Student: What surface does this nanobody cover on its target, a bacterial ester cyclase?

The target sequence: MTNKEIVTQFFMDGYVHLNFNNLLNIIAEDYLDHSPCAARSNKECIDILKNTAANFSNMQIKICDLIEETDKVAVRVLFSCKHTGVIFNIPATNKNIQFEALEIFRISNGKIVESWGYWPDMSIKEQVMS

The starting nanobody: QVQLQESGGGTVQPGGSLKLSCSAAPESFSSLDTVGWFRQAPGQEREFVAGILAFINLTYYADSVKGRFTISRDNAMNAVYLQMNSVKAEDTAVYYCAATFERERPDREGLYDYWGQGTQVTVSS

Predicted structure:
């Protein structure tokens, strides 16, 4: 798999198909996530993804930009989903929400080893509270 | 400013259970994204125990307490709890509640804006 295909598969298996066992093959065991949730292993990353799936339903993604330079892939991804669990201490509202995220992944030996990412927390809060 | 207050400390036998509580004022825990429990034994550095994020109710545990301790948040009671089960002698420490408004991984001491005064837990036979 190319580095771009690995990153694409991360989003498809992690958010859309919820095929978490496949993610163990593409995320390094010592994976380091520099985002606020800050996973320190592939297993912690999968736990975060499982918790995400428990709070949102009908998750769809669109990869808007996918840019590779050396060992890094930058992605701009559009998420569309329904708010069905507790997020930011706000009970399920069943509202449909949409937001973009920007993430950078470093790939080594065919696996994701590091990432930097940010979700637009204020935009998400506004949509669920509106 | 937010003031945090721990309660529920005391003496417990090895293998026993204890529940610690943390309260916040004048703010409520519904507005605090990240809450953590830390502990410090005499002569030791303060260490992370457990944390909870408001984002997706994500919980984190130090390896030494995983499977034995449970962190939870009760917004109706305006409290965060640390349920300590199967306690061991090495769990003897002063336990501190800490909180911040920002979504952060909870095991980094330097990220917390507010700290409680601590509550003593002593595990003895």
């Amino acid at each position: 798999m190319t580095n771009k295909e690995i990153v694409t598969q991360f989003f498809m298996d992690g958010y859309v198909h919820l095929n978490f066992n496949n993610l163990l093959n593409i995320i390094a065991e010592d994976y380091l996530d520099h985002s606020p949730c800050a996973a320190r292993s592939n297993k912690e990353c999968i736990d975060i993804l499982k918790n995400t799936a428990a709070n949102f339903s009908n998750m769809q993604i669109k990869i808007c930009d996918l840019i590779e330079e050396t060992d890094k892939v930058a992605v701009r991804v559009l998420f569309s989903c329904k708010h069905t669990g507790v997020i930011f201490n706000i009970p399920a509202t069943n509202k449909n929400i949409q937001f973009e995220a920007l993430e950078i992944f470093r790939i080594s030996n065919g696996k994701i080893v590091e990432s930097w990412g940010y979700w637009p927390d204020m935009s998400i809060k506004e949509q669920v509270m509106s | 400013q937010v003031q945090l207050q721990e309660s529920g400390g005391g003496t417990v036998q090895p293998g026993g259970s204890l529940k610690l509580s943390c309260s916040a004022a004048p703010e409520s825990f519904s507005s605090l994204d990240t809450v953590g429990w830390f502990r410090q034994a005499p002569g030791q550095e303060r260490e992370f125990v457990a944390g909870i994020l408001a984002f997706i109710n994500l919980t984190y545990y130090a390896d030494s307490v995983k499977g034995r301790f449970t962190i939870s948040r009760d917004n109706a009671m305006n409290a965060v709890y640390l349920q300590m089960n199967s306690v061991k002698a090495e769990d003897t420490a002063v336990y501190y509640c800490a909180a911040t408004f920002e979504r952060e991984r909870p095991d980094r001491e330097g990220l917390y804006d507010y700290w409680g005064q601590g509550t003593q837990v002593t595990v003895s036979s």

Tutor: It covers the target's loop around Pro36 to Arg40, the helix from Glu44 to Asn55, the loop bearing Phe88 and Asn89, and nearby Trp119 and Asp121. The nanobody's CDR2 and CDR3 loops make most of the contacts. The structures and binding effects, however believable, are computed rather than measured.

Student: With that design as the baseline, what does I56N/Y60L do?

Tutor: Predicted binding is reduced. Binder Ile56 rests against target Asn51, Thr52 and Asn55, and Tyr60 hydrogen-bonds to the target's Cys37 backbone. Asparagine is less hydrophobic and leucine has no hydroxyl, so either mutation could be responsible, but the mutant has no reliable pose to inspect.

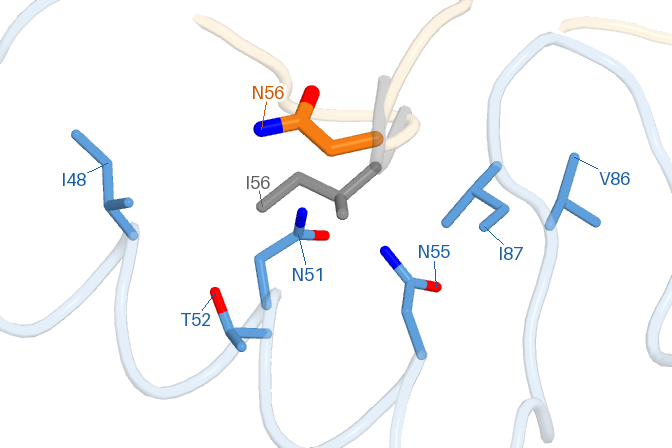
I56N near target Asn51, Thr52 and Asn55, with the old side chain gray, the new one orange and target residues blue. Dashes in these pictures mark polar contacts in a single prediction; the text goes by what most predictions agree on, which may be fewer bonds.

Student: What about D33W?

Tutor: It is predicted to weaken binding greatly. Binder Asp33, in CDR1, only grazes target Phe88. There may be no room for tryptophan, though the mutant cannot be placed with confidence.

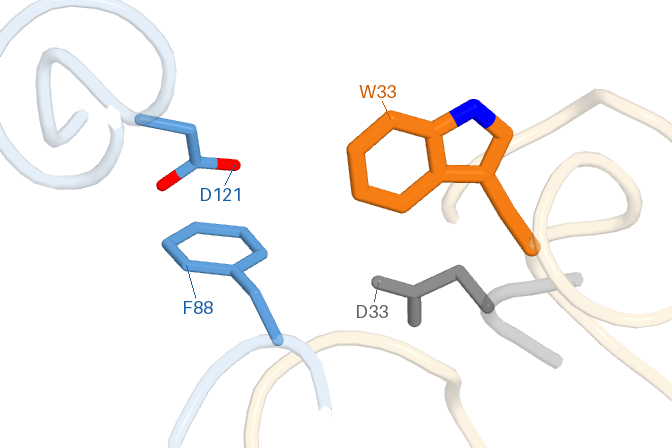
D33W with target Phe88 and Asp121.

Student: And F55L, in CDR2?

Tutor: The modelled interaction gets weaker. Binder Phe55 lies against target Phe88 and Trp119 and shares a backbone hydrogen bond with Phe88. The new pose is uncertain, but leucine probably fills this aromatic patch less well.

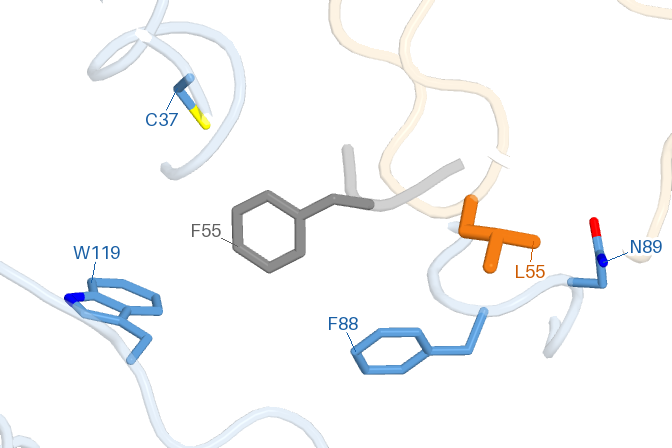
F55L with target Phe88 and Trp119.

Student: How does R103K fare in CDR3?

Tutor: Predicted binding is improved, and this becomes the baseline. Like arginine, lysine touches target Pro36 and forms a salt bridge with Asp121. Elsewhere, binder Leu53 and Asn57 gain contact with target Cys37 and Val86 respectively, so the slimmer cation may let CDR2 settle closer.

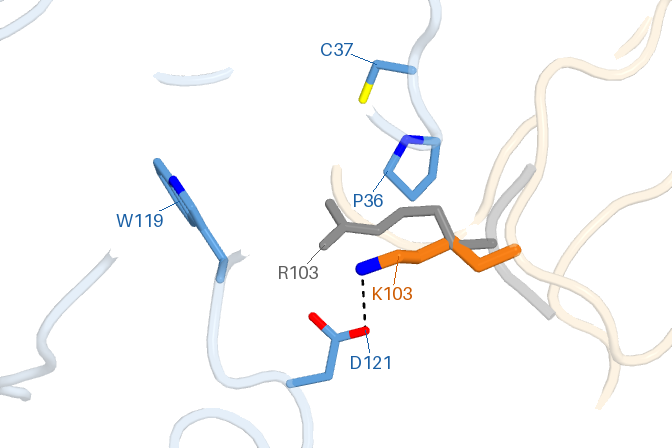
R103K with target Pro36 and Asp121.

Student: What comes of S30D/K103R?

Tutor: This step is predicted to destabilize the complex. Binder Ser30 has a backbone hydrogen bond to target Asn89, which aspartate hardly reaches. Arg103 keeps the salt bridge, but the binder's new Leu53 and Asn57 contacts disappear. Both mutations may contribute.

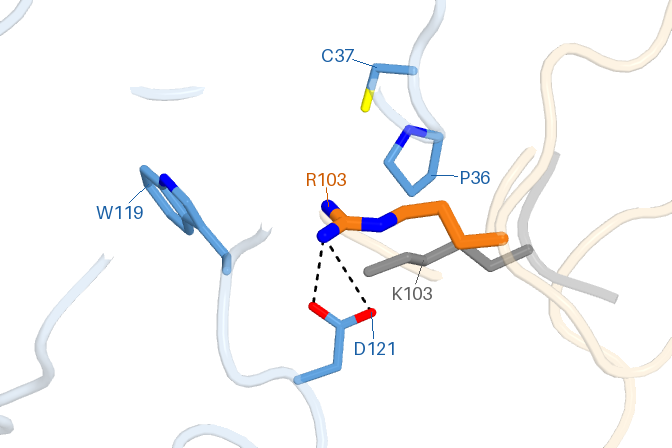
K103R with target Pro36 and Asp121.

Student: And F29Y/R105G?

Tutor: Predicted binding is sharply reduced, with no dependable pose. Binder Phe29 bonds to target Asn89 through its backbone. Binder Arg105 hydrogen-bonds to the target's Pro36 and Ala38 backbones and pairs with Glu44, despite the like charge of target Arg40 nearby. Losing that side chain seems the likelier cause, though this step cannot separate the two.

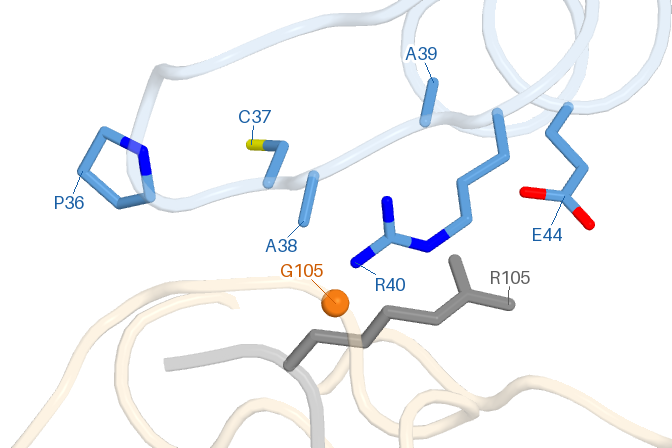
R105G with target Pro36, Ala38, Arg40 and Glu44.

Student: What does A54S/N57W do?

Tutor: The modelled interaction gets much weaker. Binder Ala54 nestles against target Phe88, their backbones hydrogen-bonded, whereas serine scarcely meets it. Tryptophan keeps Asn57's contact with target Val86, but binder Phe29 and Leu58 lose their hold on target Asn89 and Cys37. Added bulk or polarity may displace CDR2.

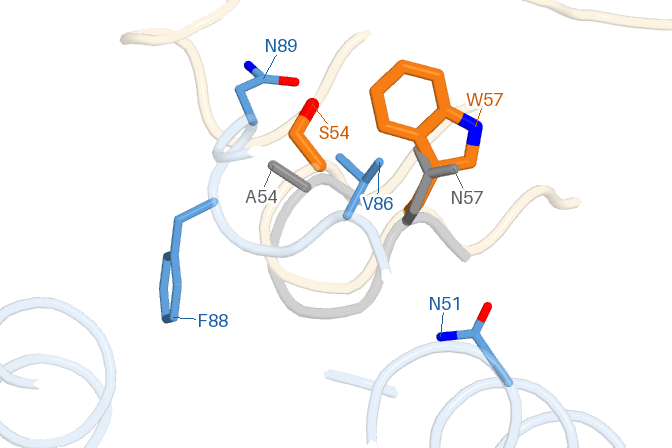
A54S/N57W with target Val86, Phe88 and Asn89.

Student: How about I56T/N57Y?

Tutor: It is predicted to destabilize the complex severely. In the baseline, Ile56 touches target Cys37 and makes backbone hydrogen bonds to Asn51 and Asn55, while binder Asn57 meets target Val86. No trustworthy pose emerges, so I can only suspect polarity at 56 or bulk at 57.

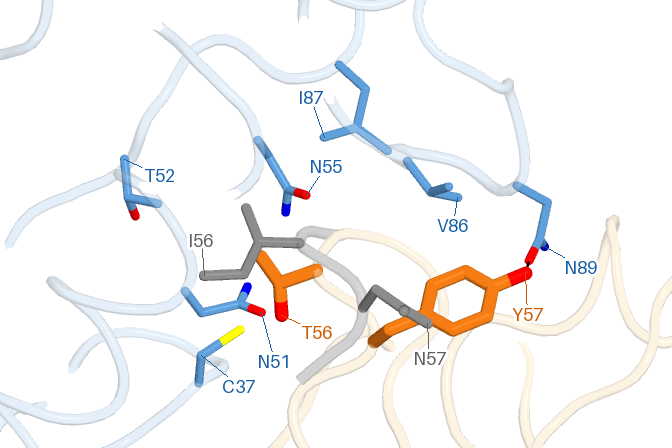
I56T/N57Y with target Cys37, Asn51, Asn55 and Val86.

Student: And F29S/S30Y, in CDR1?

Tutor: Predicted binding is essentially unchanged, and the baseline stays. Both positions lose their backbone bonds to target Asn89, and binder Ala54 loses its bond to target Phe88. Framework Asn75 gains contact with that same Asn89, but the contacts don't fully explain the tolerance.

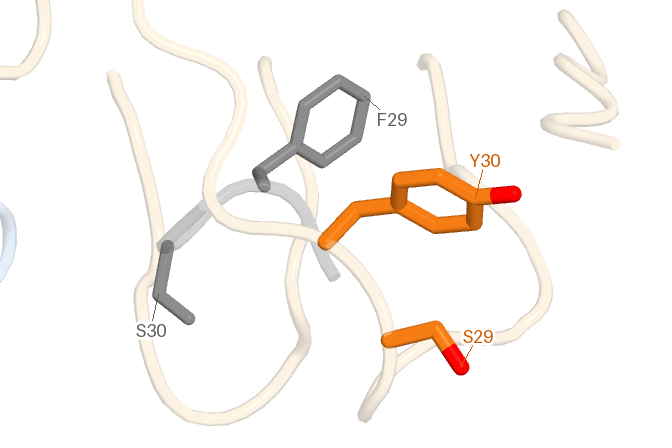
F29S/S30Y, with the old binder laid onto the new pose.

Student: What about S28T/K103R?

Tutor: The pair is predicted to weaken binding. Neither residue at 28 steadily touches the target. Arg103 keeps its target partners and adds Cys37, but binder Asn57 leaves target Val86. That fits the earlier preference for lysine.

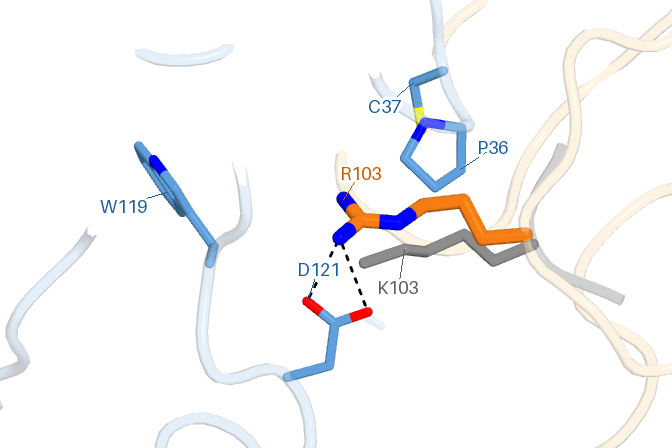
K103R with target Pro36, Cys37 and Asp121.

Student: What happens with F55W/I56L?

Tutor: The modelled interaction gets stronger, and both mutations join Lys103 in the baseline. Trp55 gives up target Cys37 and the backbone bond to Phe88, but still lies against Phe88 and Trp119 and now reaches target Phe56, Ile87 and Ile124. Binder Leu56 also meets Phe56 and keeps a backbone bond to target Asn55. The larger ring plausibly fills this hydrophobic patch better, though leucine may share the credit.

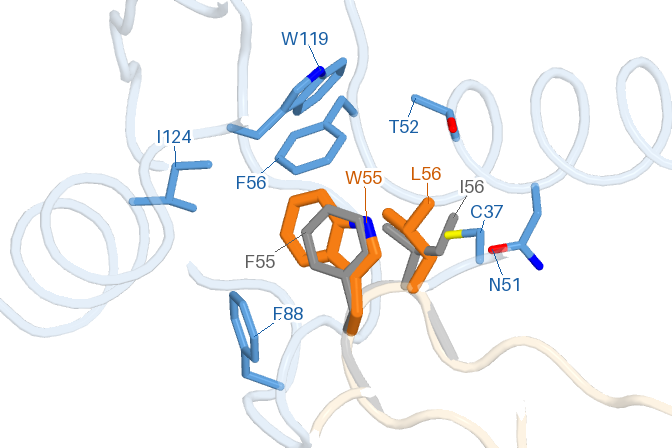
F55W/I56L with target Phe56, Phe88, Trp119 and Ile124.

Student: And D107E, in CDR3?

Tutor: Predicted binding is reduced. Binder Asp107 forms a salt bridge with target Arg40, while glutamate finds no steady partner. The charge is the same, so the extra length probably misplaces it.

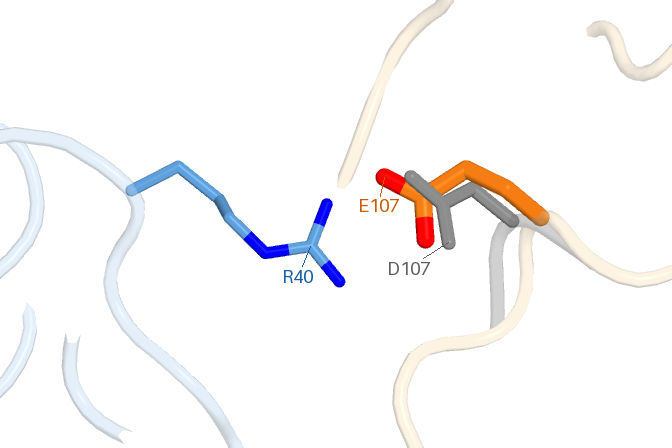
D107E with target Arg40.

Student: What does R105P do?

Tutor: It is predicted to weaken binding greatly. Proline touches target Pro36 and Ala38, but arginine's hydrogen bonds to them and its salt bridge with target Glu44 are gone. Proline has neither a backbone NH nor a charge, which likely explains the cost.

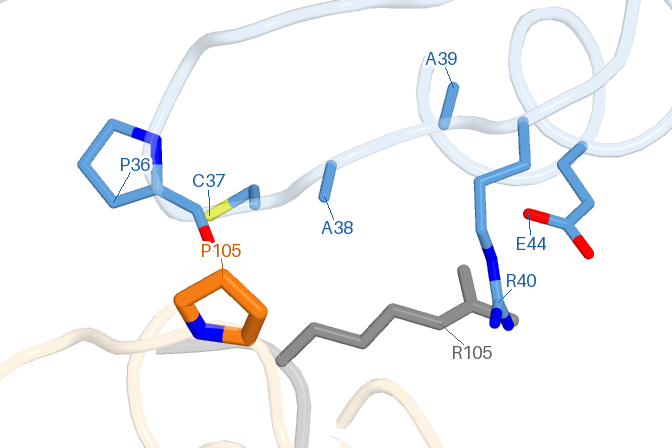
R105P with target Pro36, Ala38 and Glu44.

Student: How does Y60R/L111A fare?

Tutor: This step is predicted to stabilize the complex and becomes the baseline. Tyr60 bonds only to the target's Cys37 backbone; arginine adds the backbones of Ala38 and Glu44 and a salt bridge with Asp47. Binder Asp63 also pairs with target Arg40, although some CDR2 contacts lapse. Position 111 has no steady contact before or after, so arginine is the likelier contributor, but it is never tried alone.

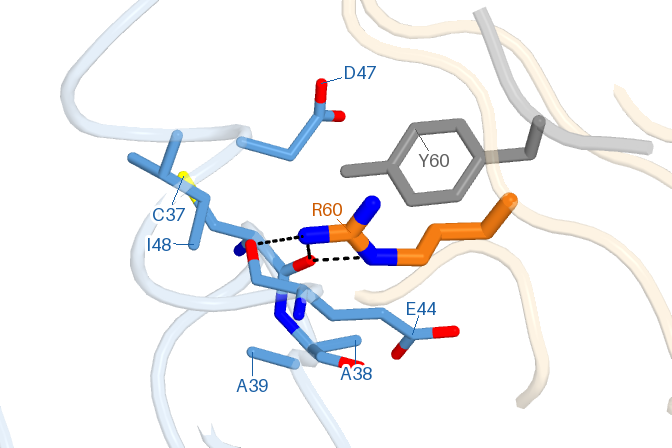
Y60R with target Cys37, Ala38, Glu44 and Asp47.

Student: What about D33S/A54T?

Tutor: The modelled interaction gets far weaker. Binder position 33 loses its faint touch on target Phe88, and threonine loses alanine's packing and backbone bond there. Binder Trp55 also parts from target Phe56 and Ile87. As with A54S, a larger residue may not fit, though both come with another mutation.

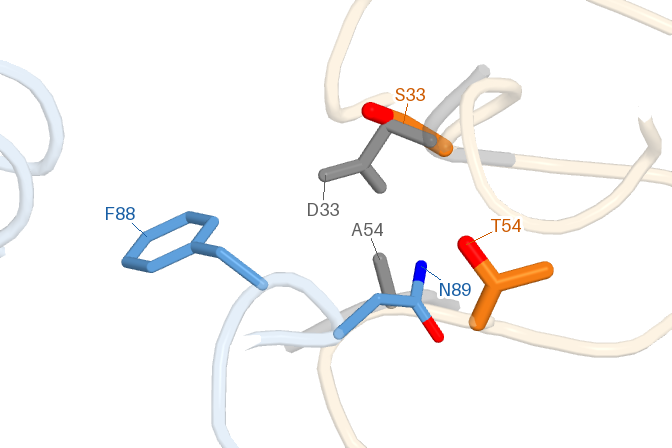
D33S/A54T with target Phe88 and Asn89.

Student: And W55F/P106L?

Tutor: Predicted binding is reduced. Phenylalanine regains target Cys37 and the backbone bond to Phe88, but loses Phe56 and Ile87. Binder position 106 only brushes the target either way, so the smaller ring is the more probable cause.

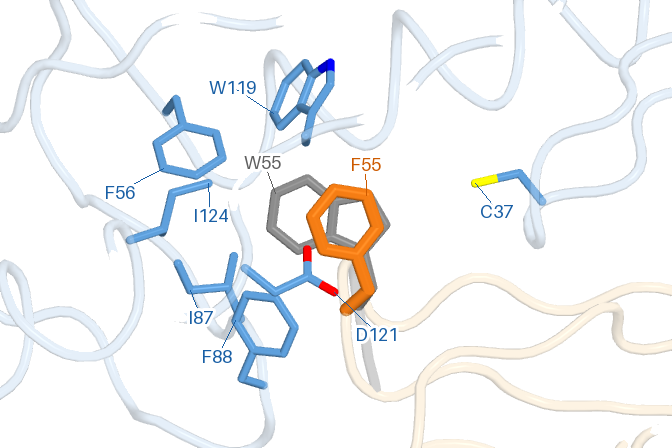
W55F with target Cys37, Phe56, Ile87, Phe88 and Trp119.

Student: Which design comes out best overall?

Tutor: The one carrying F55W/I56L/Y60R/R103K/L111A. Its predicted binding is greatly improved over the start, and its interface is modelled with moderate confidence.

Its sequence: QVQLQESGGGTVQPGGSLKLSCSAAPESFSSLDTVGWFRQAPGQEREFVAGILAWLNLTRYADSVKGRFTISRDNAMNAVYLQMNSVKAEDTAVYYCAATFEKERPDREGAYDYWGQGTQVTVSS

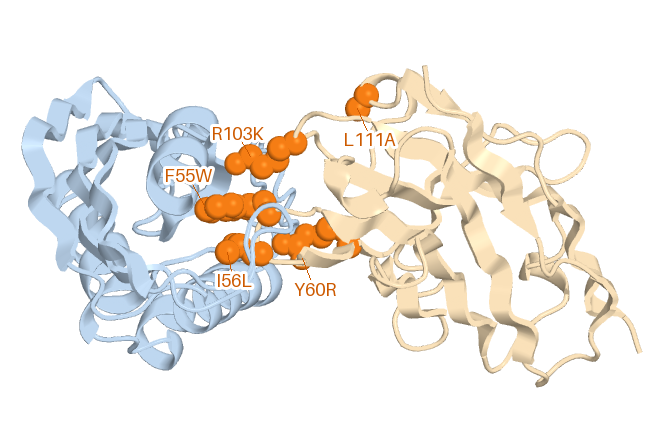
The final complex, target pale blue and binder pale orange, with side chains that differ from the start as orange spheres.

Student: So what does this target want from a binder?

Tutor: In CDR2, the predictions favor a small alanine at 54 against target Phe88, tryptophan at 55 in the aromatic patch, leucine at 56 along the helix, and arginine at 60 facing backbone carbonyls and target Asp47. These preferences rest mostly on paired mutations. In CDR3, single mutations support lysine at 103 for target Asp121, arginine at 105 to hydrogen-bond with the target's Pro36 loop, and aspartate at 107 near target Arg40.

Binder positions 29 and 30 tolerate some change. The predictions argue against tryptophan at 33, a smaller side chain at 55 and proline at 105 and, less directly, against enlarging 54, polar residues at 56, aromatic rings at 57 and glycine at 105.